The surface this binder covered on a Rhododendron cystatin domain-containing protein centered on a loop bearing tyrosine and cysteine and on the polar helix that follows it, with hydrophobic patches on a neighboring helix and strands alongside.

The target sequence: MQGFDVGDIPGYVFVPVRPFVLYCRESLERIEGYAKFALDDYNKRNNTTYQIVKALKANVDVRTYYITFQVKDMAGSGSGSPTLNFQAKVETFQGQETVLFVAPEP

The starting design, a four-helix minibinder of 64 residues: QLLSAREEKLIQEYIRKQIAANPAYYNFLIKKIGGTEDDLVIFMMGLMSPEELKKVLKKAKAEQ

Modelled complex:
Amino acid sequence: MQGFDVGDIPGYVFVPVRPFVLYCRESLERIEGYAKFALDDYNKRNNTTYQIVKALKANVDVRTYYITFQVKDMAGSGSGSPTLNFQAKVETFQGQETVLFVAPEP
Amino acid sequence: QLLSAREEKLIQEYIRKQIAANPAYYNFLIKKIGGTEDDLVIFMMGLMSPEELKKVLKKAKAEQ
Repeated sequence: MQGFDVGDIPGYVFVPVRPFVLYCRESLERIEGYAKFALDDYNKRNNTTYQIVKALKANVDVRTYYITFQVKDMAGSGSGSPTLNFQAKVETFQGQETVLFVAPEP
Repeated sequence: QLLSAREEKLIQEYIRKQIAANPAYYNFLIKKIGGTEDDLVIFMMGLMSPEELKKVLKKAKAEQ
């Protein structure tokens, strides 16, 4: 029997690092919140002005989230600013978030 | 395309019933993810594919 007894729910409690699907509004909002938290840390450390555009995908290992998200550079001209992807690794525990890694996607 | 707010609420109610039916197991999971029951609900919804969420929604509607 699958872990939850809710149809074909995967046994996610037994398999580390799994897709975290952004189909539900609260899931998407949660992931974009983590991404913004990491991006704010990056901007402060690097004196940049990137803004999140959208989360693209996420994976999770218990309470560690691996997020790929699109950003836009707001420095200088706002018109025609290119987008690029960032990756972040964010751990959450008891309402506290820690940025373990954040950088542009290679 | 995202689920509607109503559809999400129905799925969440169904998930909370599952949690209430097996509190020892789900309290262990809550501890493991380092959060609350609300965090577990969102966590569980994120681990389900769109197809799995549709199946859960169908079950939730049947229990109305």

All structures and binding effects here came from computation, not experiment. Each variant was built on and compared with the best design so far, which I call the template.

F43Y left predicted binding about the same. In the binder's third helix, F43 lay against target V60. Tyrosine kept that contact, reached target V62 and hydrogen-bonded to its backbone, but the additions brought no clear benefit, so the template stood.

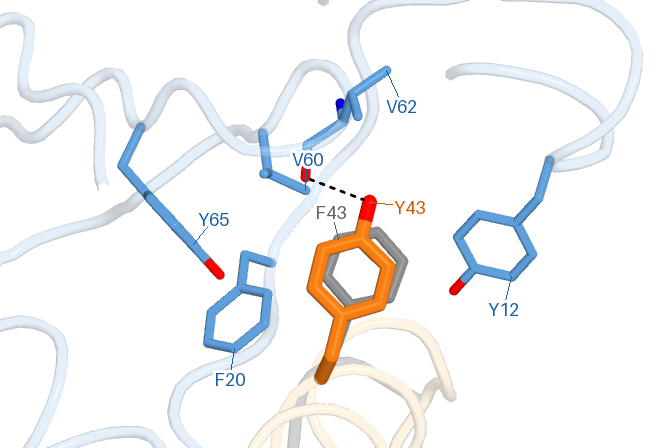
F43Y, with the old side chain in gray, the new one in orange, and target residues including F20, V60 and V62 in blue. Each close-up shows one of several predicted models, with close polar atoms joined by dashes; the text follows the consensus of the predictions, so the two can differ.

Q1E, Y26R and K32M together made no real difference to the modelled interface and were not kept. In the binder's second helix, M32 retained lysine's backbone hydrogen bond to target R63 and added packing against target F14, while binder L47 lost target R18. Binder position 1 still only grazed target Y23, and position 26 had no lasting partner.

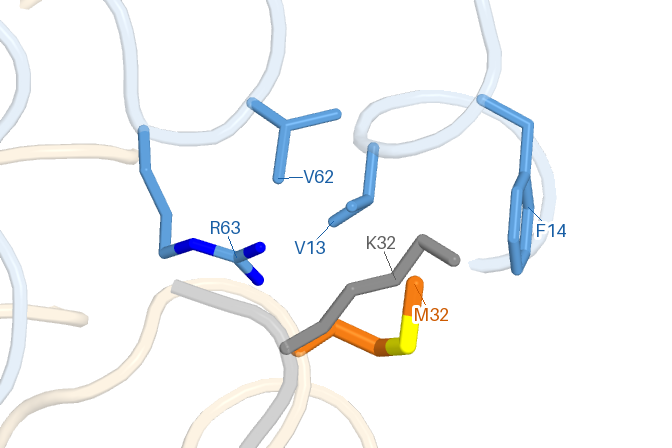
K32M beside target V13, F14, V62 and R63.

With I19L, N22H and M45Q, the modelled interface improved, giving a new template. In the third helix, Q45 packed against target C24 as methionine had, and its amide added a hydrogen bond to target S27. That seemed the likeliest cause, since binder L19 made no stable contact and H22 only brushed target F4, but this variant could not separate the three.

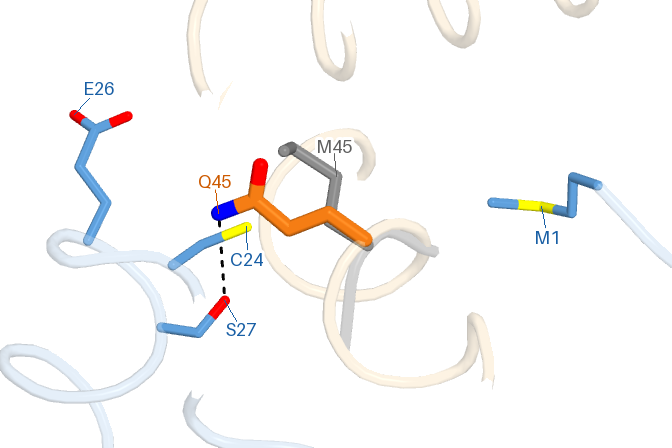
M45Q with target C24, E26 and S27.

The variant carrying F43M, P50L and E52M was predicted to bind more weakly. The F43 ring had rested on target V60 and V62, whereas methionine merely skimmed that patch, suggesting that a flexible chain filled it less well. In the fourth helix, L50 kept proline's contact with target Y23, and position 52 stayed out of the interface.

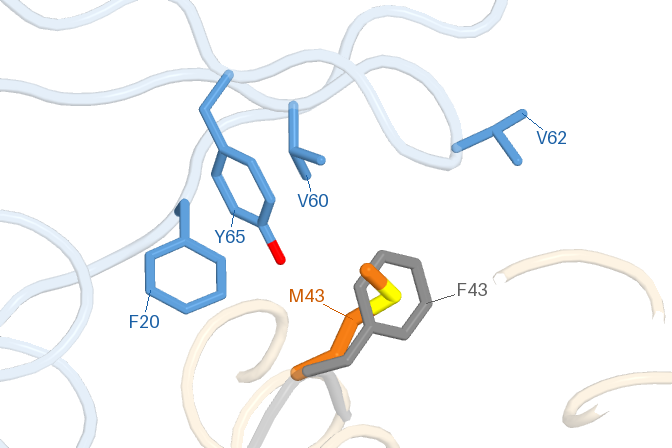
F43M among target F20, V60, V62 and Y65.

Q18E, E52D and L53I were expected to hurt binding. Binder positions 18 and 52 had no stable target partner before or after, and I53 met target Y23 as leucine had. The contacts did not explain the decline.

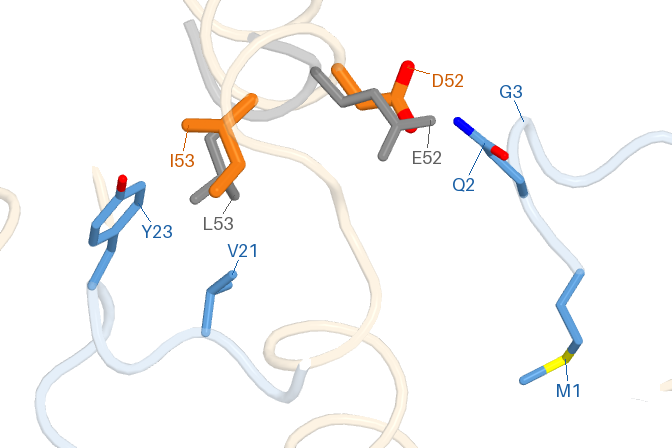
L53I and E52D, with target residues including V21 and Y23.

Under L3W, E8S and G34D, the modelled interface deteriorated sharply. Binder L3 had held target Y23 through packing and a backbone hydrogen bond, while E8, in the first helix, had lain along target C24, R25 and E26 and hydrogen-bonded to the backbone of the latter two. Neither replacement kept a stable contact. Binder D34 traded glycine's backbone bond with target Q94 for packing on target F93, and the whole binder shifted, losing its bonds to target S27 and R63.

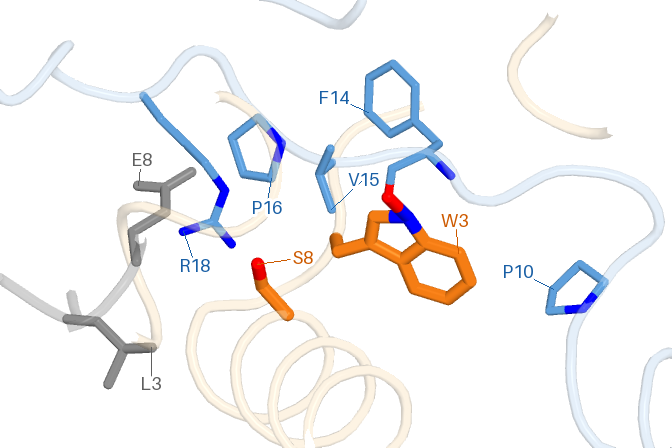
E8S and L3W, with the old binder laid onto the new pose, near target P10, F14, V15, P16 and R18.

L3P, K32M and Q45M were predicted to boost binding, and all three entered the template. Proline, which lacks a backbone NH, gave up the hydrogen bond to target Y23 but still packed there, and the backbone of binder Q1 bonded to Y23 instead. M32 added hydrophobic contact with target V62, while binder Q18 and H22 reached target I9 and V6, respectively. These gains apparently outweighed the bond to target S27 that was lost with Q45.

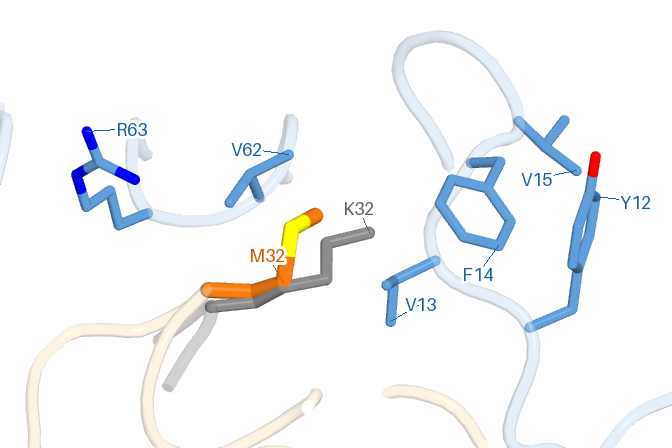
K32M with target residues including F14, V62 and R63.

M45Q alone was predicted to bind more tightly and became the template. Glutamine kept the packing on target C24 and restored the hydrogen bond to target S27. Elsewhere, binder E8 gained packing on target E26, and L47 lost target R18. Here the credit belonged to one mutation, plausibly because an amide can partner a serine hydroxyl much better than methionine can.

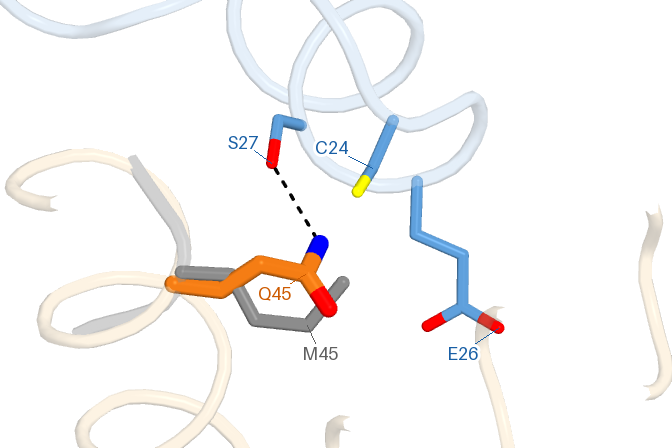
M45Q beside target C24, E26 and S27.

E8Q, L47K and K59T were predicted to diminish binding greatly. No reliable bound arrangement emerged, so new contacts could not be read. In the template, L47 had lightly touched target R18, P19 and V60, and K59 had no regular partner. Removing the charge of binder E8 or putting lysine near target R18 could each have contributed.

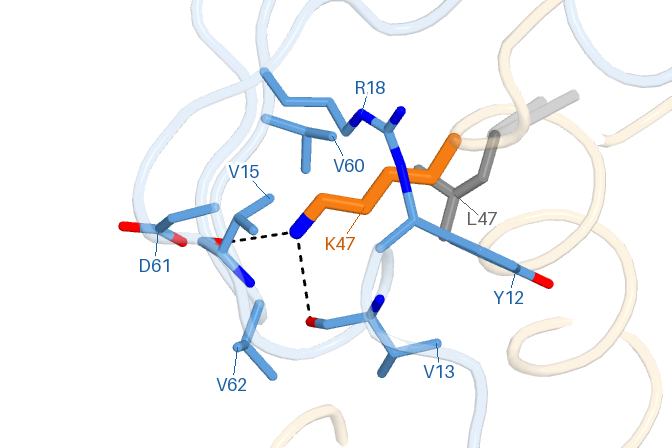
L47K with target residues including R18, V60 and D61.

The modelled interface deteriorated with Y25F, F28W and L53F. In the second helix, W28 lay on target V13 where phenylalanine had met target F14, and neighboring L29 lost V13, perhaps displaced by the larger ring. Binder position 25 lost its faint contacts, and E8 let go of target E26. F53 preserved leucine's packing against target Y23 and C24.

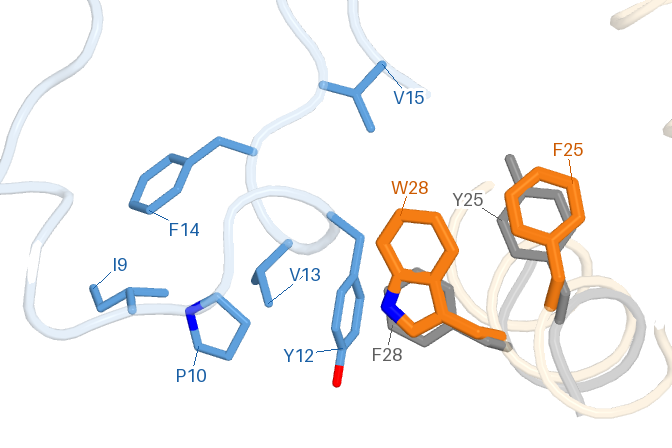
Y25F and F28W with target residues including P10, V13 and F14.

P3L, L19I and K54E gave a variant predicted to bind far more weakly. L3 regained its backbone bond to target Y23, but the binder moved: Q1 lost its bond to Y23, E8 lost its bond to target E26, and I42 picked up target S27. E54 lacked lysine's slight contact with Y23, and position 19 remained unengaged. Since L3 and I19 had both been in the starting design, K54E or the combination was the more likely cause.

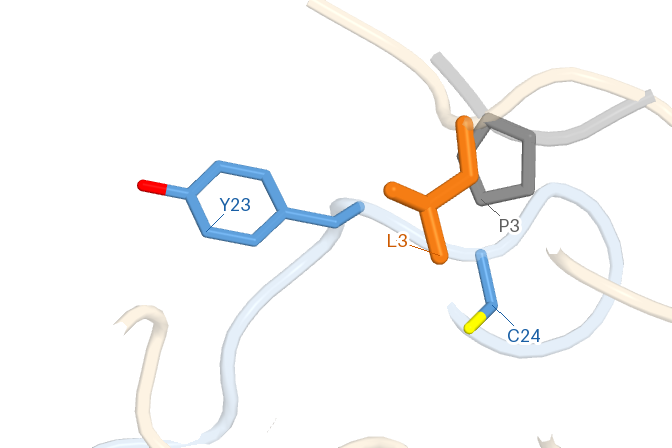
P3L beside target Y23 and C24.

I11Q, I15L and F28Y were expected to hurt binding badly. Binder position 11 still grazed target C24, L15 just reached target D8, and Y28 stayed on target F14. Binder Q45 lost its hydrogen bond to target S27, but the contacts hardly accounted for so large a drop.

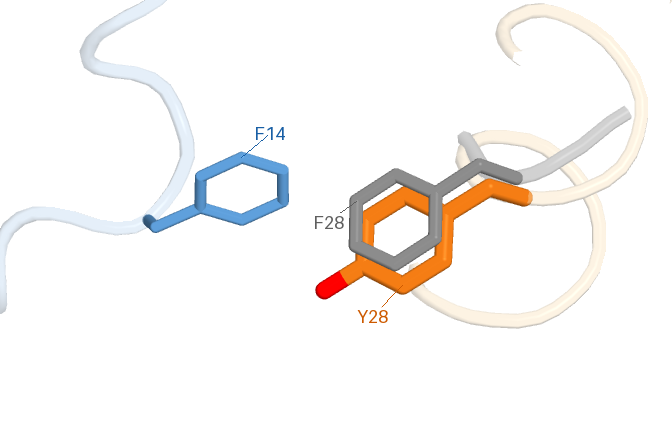
F28Y next to target F14.

I15V by itself was predicted to diminish binding. Neither side chain held a stable target contact, so the interface offered no explanation. The smaller valine may have supported the first helix less well within the binder's own fold.

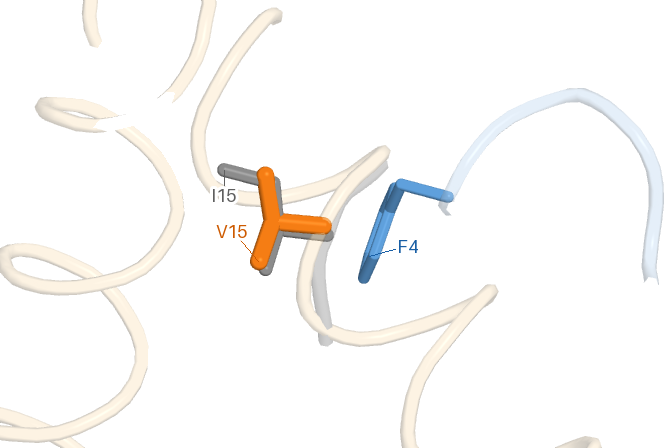
I15V with target F4.

With E8F, I42H and V56K, the modelled interface deteriorated severely, and the binder could no longer be placed with confidence. Phenylalanine cannot accept the hydrogen bonds that E8 took from the target backbone. Histidine also replaced the aliphatic I42, which had lain against target E26 and R30, while V56 had been outside the interface. The blame could not be assigned to one mutation.

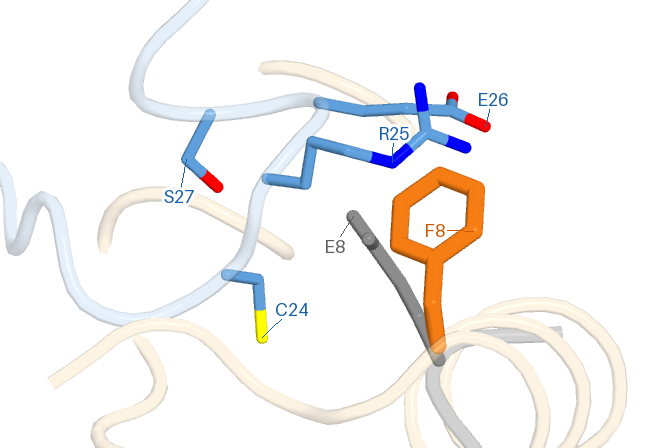
E8F, with the variant laid onto the earlier design's pose, beside target C24, R25, E26 and S27.

P3K, Q45E and K54T weakened predicted binding. E45 kept its contacts with target C24 and S27 and even added a bond to the S27 backbone, while K3 formed a backbone bond with target Y23 and packed on C24. However, binder Q1 lost its bond to Y23, T54 no longer brushed that residue, and P50 and L53 lost target V21 and C24, respectively. Those losses, or a new negative charge near target E26, may have outweighed the added bonds.

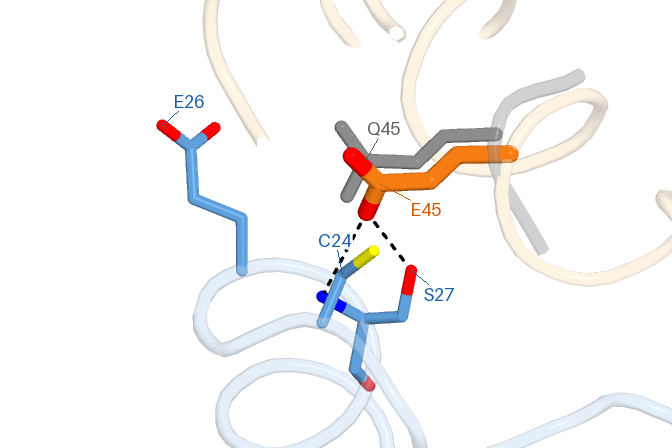
Q45E with target C24, E26 and S27.

E8I, G34D and K54R were expected to hurt binding greatly. I8 packed against target Y23 and C24 but could not reproduce glutamate's hydrogen bonds. D34 still bonded to target Q94, though no longer backbone to backbone, and R54 found no lasting partner. Binder Q1 and P3 also lost their hold on Y23, and L29 left target V13, suggesting a disturbance well beyond the mutated sites.

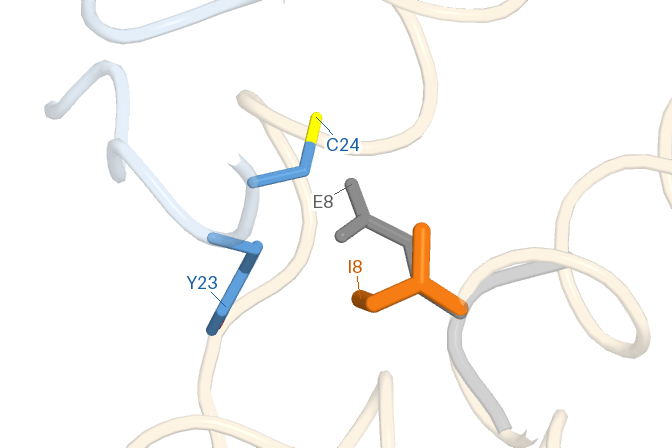
E8I, with the old binder laid onto the new pose, near target Y23 and C24.

The best design was therefore the template that emerged from the lone M45Q mutation. It differed from the start by L3P, I19L, N22H, K32M and M45Q, had a confidently modelled interface, and was predicted to bind far more tightly.

Its sequence: QLPSAREEKLIQEYIRKQLAAHPAYYNFLIKMIGGTEDDLVIFMQGLMSPEELKKVLKKAKAEQ

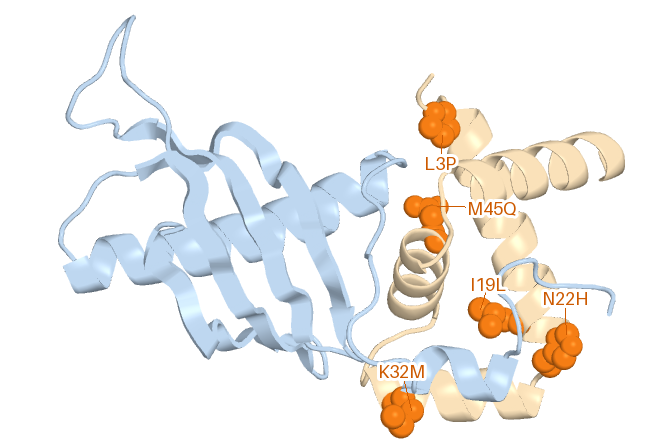
The final complex, with the target in pale blue, the binder in pale orange, and side chains that differ from the start as orange spheres.

Overall, the predictions favored a binder that surrounded target Y23 and C24 with nonpolar side chains (L2, P3, P50 and L53) and offered polar partners to the adjoining helix. Neutral glutamine at binder position 45, bonding to target S27, had the most direct support. Glutamate at position 8 probably suited the exposed backbone NH groups at the start of that helix, despite the like charge of target E26. Every variant replacing it fared far worse, though each carried other mutations. Binder Q12 bonded to target E26, D39 formed a salt bridge with target R30, and I42 packed against both.

On target V13, F14, V60 and V62, the predictions favored hydrophobic residues at binder positions 28, 29 and 32 and an aromatic ring at 43. The binder's glycines at 34 and 46 supplied backbone bonds to target Q94 and V21. The predictions argued against shortening binder I15 and, more tentatively because the mutations came in groups, against aspartate at 34, tryptophan at 28, methionine at 43 and glutamate at 45.